The target is bacterial 3-oxoacyl-ACP reductase.

Target sequence: MNNAGITRDGLLVRMKDDDWDRVMETNLRGAFLMTRAAAKVMMRQKAGRIINIASVAGAMGNPGQANYSAAKAGLIGLTKSTARELAHWSILVNAVAPGLIETDMSAAIPEAAREALLAQVPLGRIGTAREVAEVVRFLAGDGAAYITGQVLHVNGGLYI

Starting binder sequence: QSEESAEGVKEVQVESIEIRPRPGGFAVAVVRLLLPGGERLVLVVKRRAERIRSAVAAIVRELKELYQ

The predicted pose of the binder on its target:
Amino acid sequence: MNNAGITRDGLLVRMKDDDWDRVMETNLRGAFLMTRAAAKVMMRQKAGRIINIASVAGAMGNPGQANYSAAKAGLIGLTKSTARELAHWSILVNAVAPGLIETDMSAAIPEAAREALLAQVPLGRIGTAREVAEVVRFLAGDGAAYITGQVLHVNGGLYI
Amino acid sequence: QSEESAEGVKEVQVESIEIRPRPGGFAVAVVRLLLPGGERLVLVVKRRAERIRSAVAAIVRELKELYQ
Repeated sequence: MNNAGITRDGLLVRMKDDDWDRVMETNLRGAFLMTRAAAKVMMRQKAGRIINIASVAGAMGNPGQANYSAAKAGLIGLTKSTARELAHWSILVNAVAPGLIETDMSAAIPEAAREALLAQVPLGRIGTAREVAEVVRFLAGDGAAYITGQVLHVNGGLYI
Repeated sequence: QSEESAEGVKEVQVESIEIRPRPGGFAVAVVRLLLPGGERLVLVVKRRAERIRSAVAAIVRELKELYQ
């Protein structure tokens, strides 16, 4: 008897259609629809920047599971495709993929649960809203004028 | 592009925030910002529905502070 069980909820062969559909609907279709709406307005202005901010990790789930991996790859693909099309109108399109950020946690969380979460992050701490905003400001600023179609992971090494 | 328009914007201005619920207990926010210097920025933020408002508020607050 091995001393570590494999969770059956994460296995491809046990993934329910609803689990797959939920991840695709929330991570890809939502981003597509809202990006399309934003693009239509900005194409008339022939200027601007779009930044998709979407954590693919959530508070739960195994980063190696097929639905999360597909959503991560899909966000990358959507970002690249949209960036190529909108570059003709001088619109930059990038994404920020946060990991565990302070806004995802209650200040009252028990110390033991906090330590367990921190153990999963190579940098050994939860990220801050300020750290996400710094990346957004960089992508919106002059230093990023030649950057489009990119996904910046702001996760302390959680998903490398 | 008008240089006066770009130089006239001194603070981050929130032009709109639209939040729409999505399946699975999630929501998506579209936040339209006008930045100092006149650049328009659209953030498309996805979070759990019970967290979306606080997440957007935190990012916008930090951005406003960074542009001061």

All structures and binding outcomes described here are computed predictions, and none has been measured.

## Step 1: P23E

P23, in a binder loop, rests against target E25. Our model suggests that P23E enhances recognition of the target. The glutamate only grazes target R22 and T26, so its contacts do not readily explain the gain. This variant becomes the template, the best design so far, on which further mutations are made.

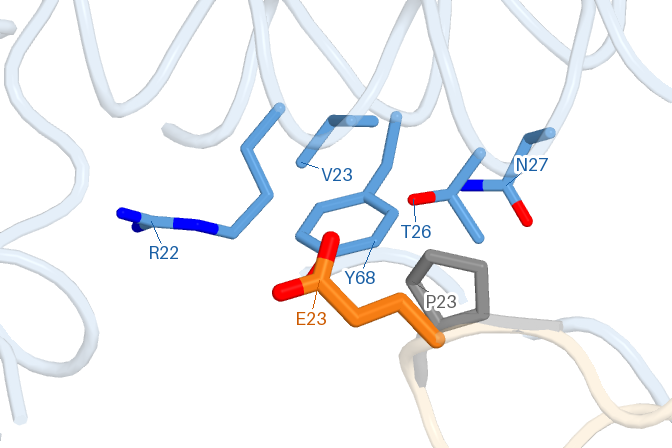
P23E near target R22 and T26, with the old binder laid onto the new pose, the old side chain gray, the new one orange and target residues blue. These views use one predicted model apiece and draw its polar contacts as dashes; the text goes by what most predictions agree on, which may be fewer bonds.

## Step 2: E39R

E39, on the binder's third strand, forms a salt bridge with target R49. With E39R, predicted affinity for the target will probably increase. The arginine packs against R49, forms a salt bridge with target D142 and hydrogen-bonds to the backbone of target A140. These gains appear to outweigh both the like charge of R49 and a lost contact between binder R20 and target M34. E39R joins the template.

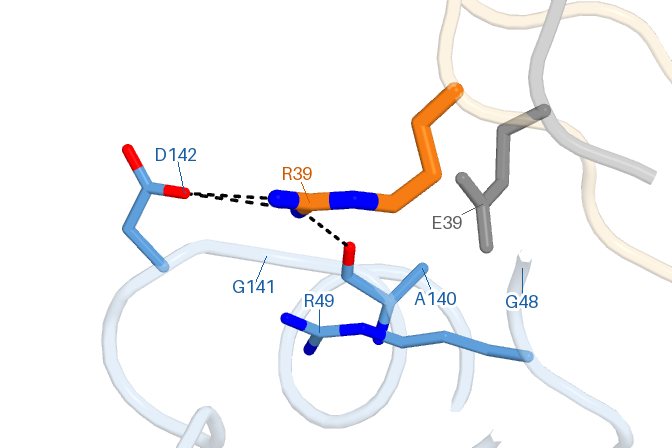
E39R beside target R49, A140 and D142.

## Step 3: K46Q

Binder K46, further along that strand, pairs its backbone with target I53, touches G30 and M34, and hydrogen-bonds to the backbone of T26. There is reason to expect that K46Q makes binding neither stronger nor weaker. Glutamine keeps the backbone pairing and lies against target N27, apparently an even exchange. The template is unchanged.

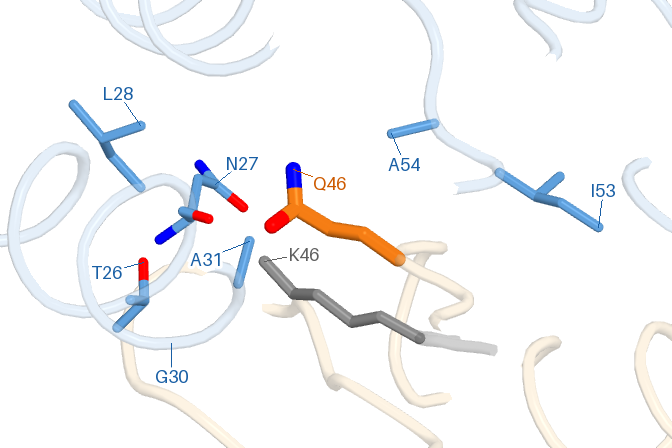
K46Q among target T26, N27, G30 and I53.

## Step 4: E3P, F26E and R39I

Binder loop residue E3 has no steady partner, F26 on the second strand touches target T26, and R39 engages target R49, A140 and D142. It would seem that these mutations leave predicted affinity far lower. The binder adopts a different pose, with I39 against target N27 and neither P3 nor E26 in lasting contact. Losing an aromatic contact and a salt bridge together may dislodge it, but the effects cannot be separated. All three are discarded.

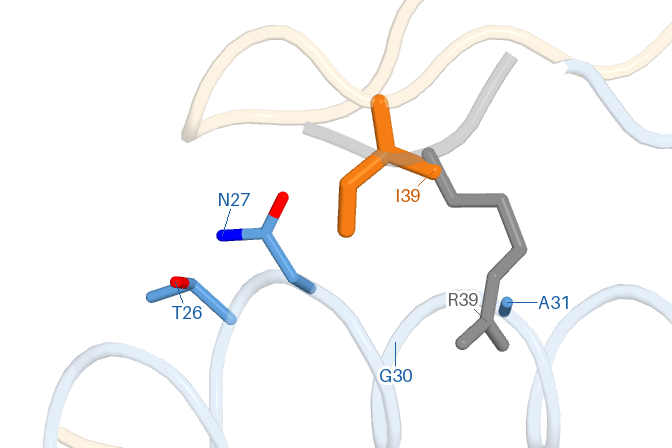
R39I near target T26 and N27, with the old binder laid onto the new pose.

## Step 5: L41E

L41, on the binder's third strand, nestles against target R49, I51 and A140. Our model suggests that L41E severely hinders recognition of the target. No reliable complex emerges, so there are no new contacts to inspect. A likely reason is the cost of stripping water from a carboxylate in a largely nonpolar site. The template keeps leucine.

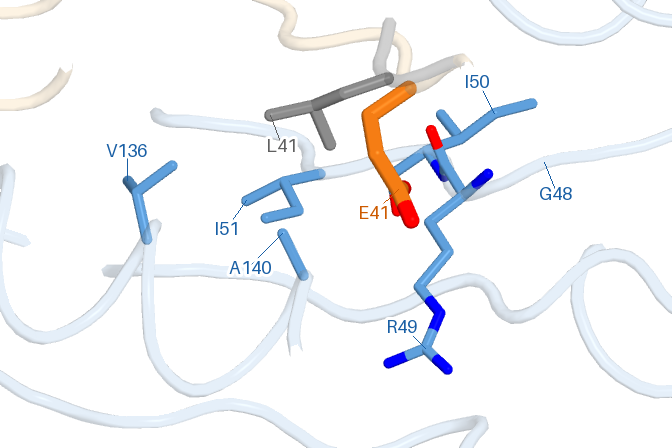
L41E near target R49, I51 and A140, with the variant laid onto the template's pose.

## Step 6: R22T, V44E and E65R

Binder loop residue R22 touches target L33, close to the like charge of target R36. Third-strand V44 contacts target M34, A38 and N52, while E65 on the binder helix grazes target R130. In the event of these three mutations, predicted affinity will probably fall sharply.

Binder T22 now meets target T26, R65 has no steady partner, and binder L66 loses target R130. E44 keeps its backbone bonds to target I51 and I53 but sets a charge against A31 and N52. Burying that charge is a plausible cause, although it is not tested alone. The template stands.

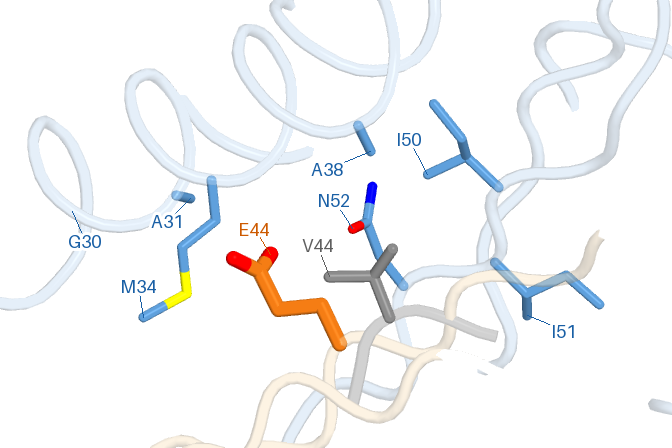
V44E among target A31, M34, A38 and N52.

## Step 7: L41E, V45F and A55Q

On the binder's third strand, L41 contacts target R49, I51 and A140, and V45 contacts target I53. Helix residue A55 brushes target T103. There is reason to expect that this combination makes binding much weaker. F45 and Q55 keep the old partners, but E41 loses target I51 and binder L63 loses target A133. A new salt bridge from binder E23 to target R22 does not compensate. Judging from step 5, L41E could account for the loss by itself. None is kept.

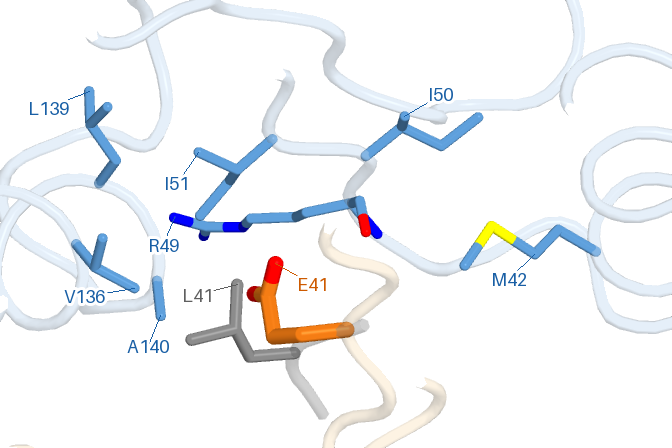
L41E beside target R49, I51 and A140.

## Step 8: V28Y, L43Q and L66Q

Binder strand residues V28 and L43 touch target M34 and I51, respectively, and helix residue L66 lies against target R130, A133, E134 and R137. It would seem that these mutations leave computed affinity much lower. The binder can no longer be placed with confidence. Enlarging one nonpolar side chain and making two others polar probably disrupts packing, though the share of each is unknown. The variant is dropped.

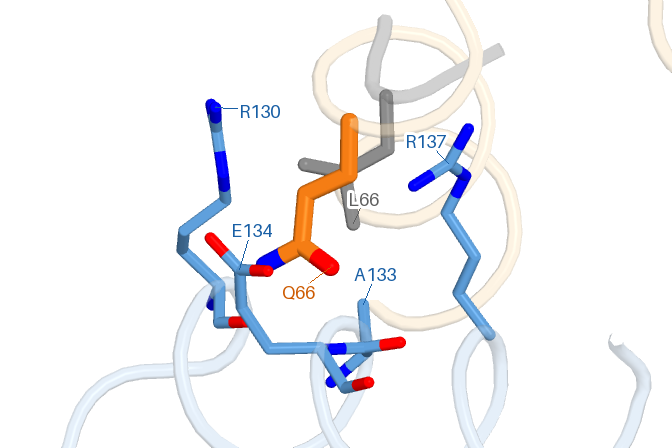
L66Q near target R130, A133, E134 and R137, with the variant laid onto the template's pose.

## Step 9: L41K

This mutation puts a positive charge where binder L41 meets target R49, I51 and A140. Our model suggests that L41K greatly hinders recognition of the target. No dependable pose is found. Since charges of both signs fare badly, the site appears to need nonpolar packing, and L41 stays.

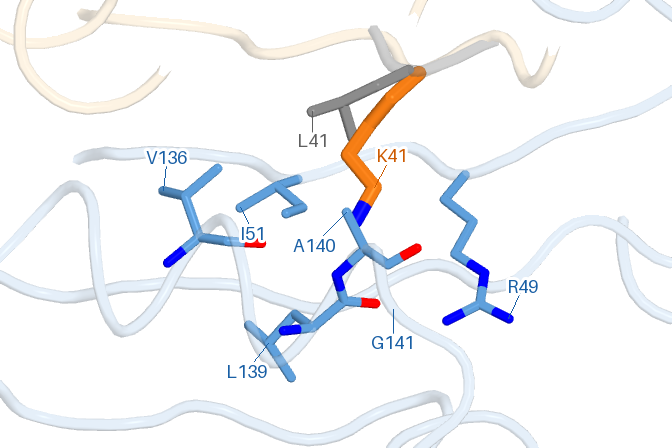
L41K near target R49, I51 and A140, with the variant laid onto the template's pose.

## Step 10: E65P

E65, near the end of the binder helix, makes only glancing contact with target R130. With E65P, modelled affinity will probably stay put. Proline finds no steady partner, while binder R20 regains target M34. Proline usually disturbs a helix, but may cost little so near the end of the chain. The template retains E65.

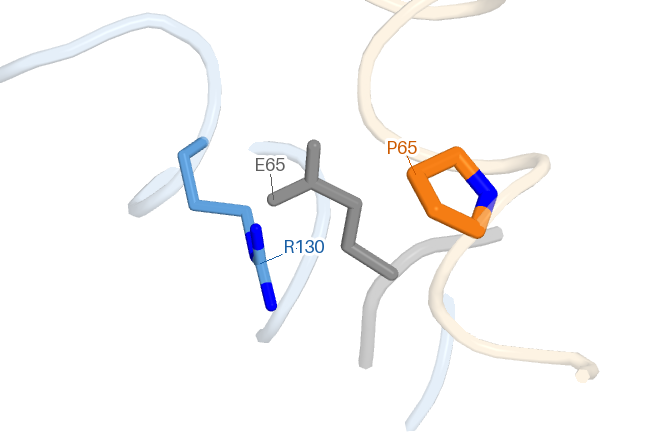
E65P near target R130.

## Step 11: R22N

Binder R22 reaches from its loop to target L33 and sits near the positively charged target R36. There is reason to expect that R22N makes binding neither stronger nor weaker. Asparagine makes no lasting contact, binder R20 gains target M34, and binder L63 loses target A133. Relief of repulsion may balance the lost packing. The mutation is not carried forward.

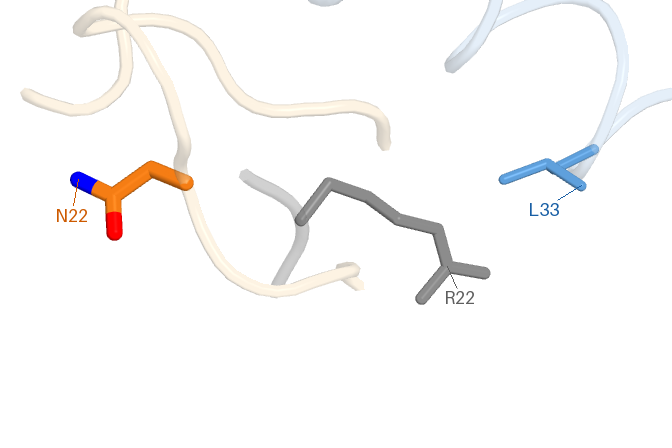
Binder mutation R22N near target L33.

## Step 12: E62N

E62, on the binder helix, contacts target A129 and forms a salt bridge with target R130. It would seem that E62N leaves predicted affinity about where it was. Asparagine still leans on R130, and binder R20, V28 and K46 gain packing against target M34, G30 and T26, respectively. Either the salt bridge contributes little or these gains offset its loss. The template keeps E62.

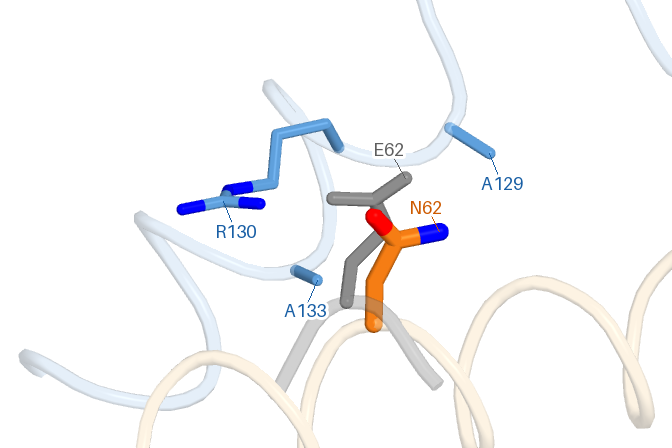
E62N beside target A129, R130 and A133.

## Step 13: R20I, E23A and R47G

In the template, first-strand R20 has no steady partner, loop residue E23 is modelled in a salt bridge with target R29, and third-strand R47 forms another with target D104. Our model suggests that these mutations do not appreciably affect recognition.

I20 packs against target M34, the A23 backbone hydrogen-bonds to target T26, and G47 skims target S55. Binder R22 also gains a salt bridge to target E25, and binder K46 a backbone bond to S55. The new contacts may compensate for the lost charge pairs. The template is unchanged.

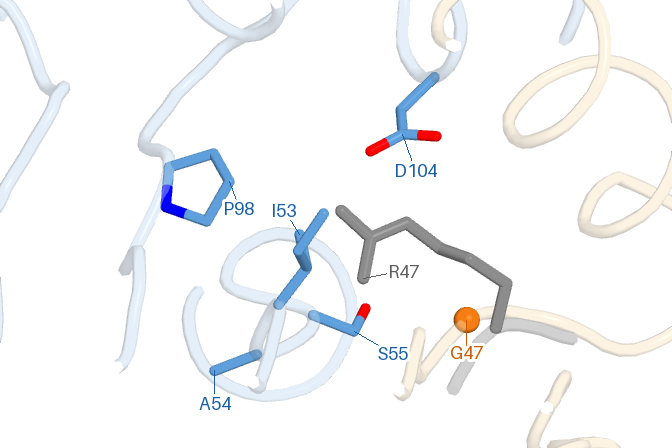
R47G near target S55, P98 and D104.

## Step 14: R22G, V44I and K46Q

Binder loop residue R22 touches target L33. On the third strand, V44 contacts target M34, A38 and N52, and the K46 side chain meets target T26, G30 and M34. In the event of these mutations, predicted affinity will probably increase.

G22 only brushes target T26. I44 keeps target M34 and N52 and exchanges A38 for T35 and I50. Q46 lies against target N27 and A54, hydrogen-bonding to the N27 backbone and to target K72. The strand's backbone pairing is preserved.

Isoleucine may fill the nonpolar site more fully, while glycine removes a positive charge near target R36. K46Q alone is neutral in step 3, so the gain seems to require at least one of the other mutations, but neither is isolated. All three enter the template.

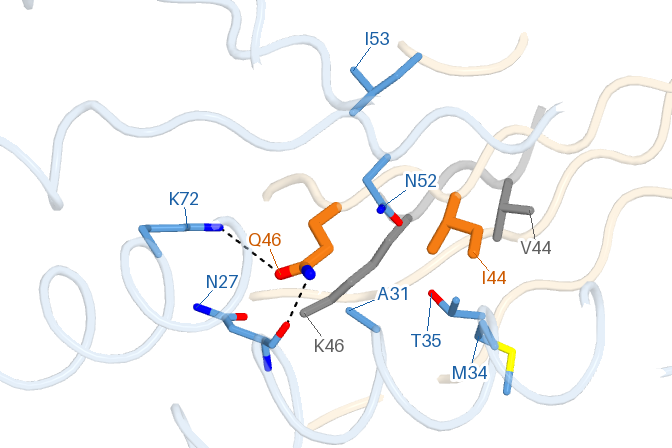
V44I and K46Q among target N27, M34, T35, N52 and K72.

## Step 15: R47K

R47, on the binder's third strand, rests on target P98 and forms a salt bridge with target D104. There is reason to expect that R47K makes binding neither stronger nor weaker. Lysine preserves the salt bridge but gives up P98, suggesting that this packing adds little. The template retains arginine.

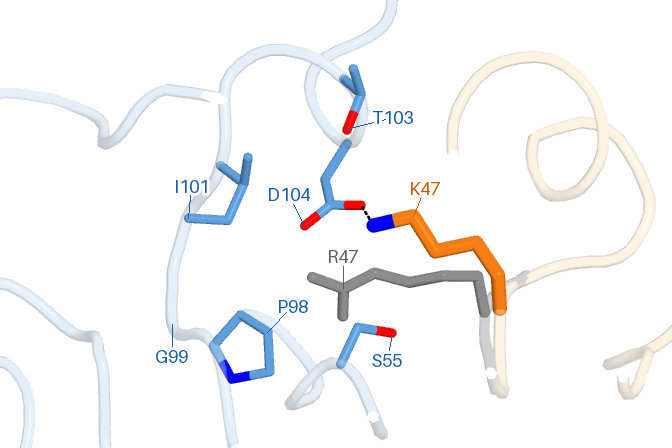
R47K beside target P98 and D104.

## Step 16: E23D

Binder loop residue E23 now packs against target R22 and forms a salt bridge with it. It would seem that E23D leaves computed affinity where it was. The shorter aspartate still touches that arginine but loses the bridge. New hydrogen bonds, from its backbone to target T26 and from binder R51 to the backbone of target D104, may make up the difference. E23 stays.

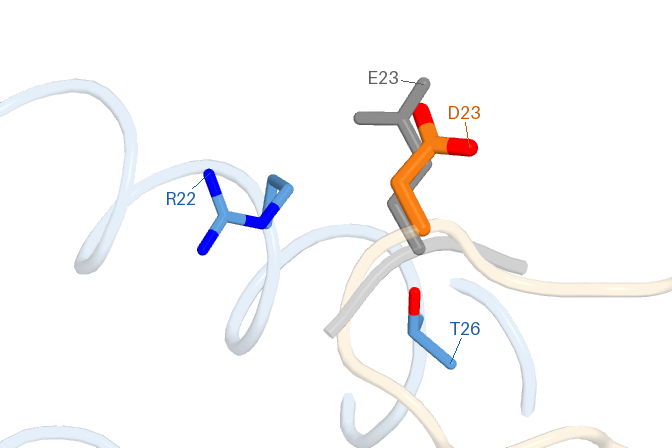
E23D beside target R22 and T26.

## Step 17: G24P, R32N and E65S

The backbone of binder loop residue G24 hydrogen-bonds to target Y68, second-strand R32 grazes target A37 and A38, and helix residue E65 now forms a salt bridge with target R130. Our model suggests that these mutations have little effect on recognition. P24 and N32 lack steady partners, and S65 scarcely reaches R130. Binder R40 gains target M42, while I44 loses target I50. The surrendered contacts appear to be peripheral. None of the mutations is adopted.

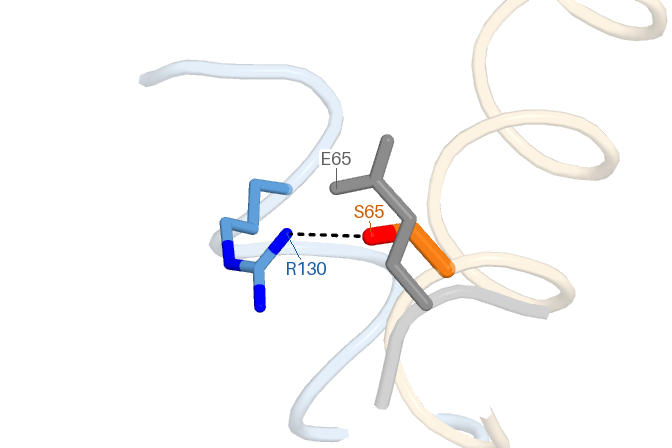
E65S near target R130.

## Step 18: E23D, V45P and E62S

Binder E23 in the loop and E62 in the helix form salt bridges with target R22 and R130, respectively, while third-strand V45 touches target I53. With these mutations, predicted affinity will probably stay put. Each new residue still touches that partner, although both bridges disappear. Binder F26 gains target S55 and A57, and L43 gains target V136, perhaps offsetting the loss of target N52 by I44 and of target A54 by Q46. Proline may be tolerated because position 45 makes no backbone hydrogen bond to the target. The template stands.

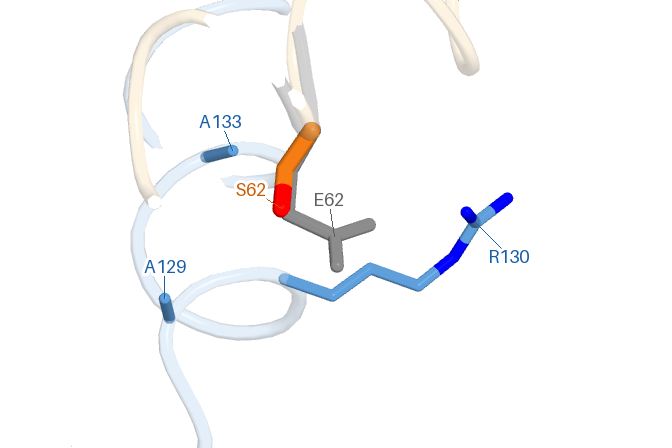
E62S beside target A129, R130 and A133.

## The resulting design

The best design is the template from step 14, which carries R22G, P23E, E39R, V44I and K46Q. It is predicted to bind far better than the starting design, and its interface is modelled with confidence.

Final binder sequence: QSEESAEGVKEVQVESIEIRPGEGGFAVAVVRLLLPGGRRLVLIVQRRAERIRSAVAAIVRELKELYQ

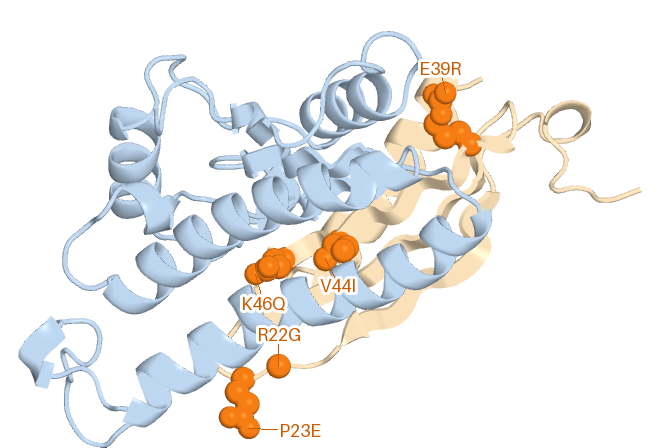
The whole final complex, with the target pale blue, the binder pale orange and side chains that differ from the start shown as orange spheres.

## What the target asks of a binder

The predictions favor a binder strand whose backbone, at positions 40, 42, 44 and 46, pairs with target R49, I51 and I53. Nonpolar side chains flank this pairing. Binder L41 and L43 cover target I51 on one face, while V42 and I44 meet the target helix from M34 to M42 on the other, joined by binder V30. Binder F26 rests on target N27 and Y68, and binder L63, L66 and Y67 lie along the target helix around A133 and R137.

At the margins, the predictions favor arginine at binder position 39, within reach of target D142, and glutamate over proline at 23. Glycine at 22, isoleucine at 44 and glutamine at 46 are favored as a set. The salt bridges from binder positions 23, 47, 62 and 65 appear more negotiable, since each is lost in some variant with little predicted effect.

The clearest thing to avoid is a charge of either sign at binder position 41. Combinations that put a charge at 26 or 44, or glutamine at 43 and 66 together with tyrosine at 28, are also strongly disfavored, although the part played by each mutation remains an inference.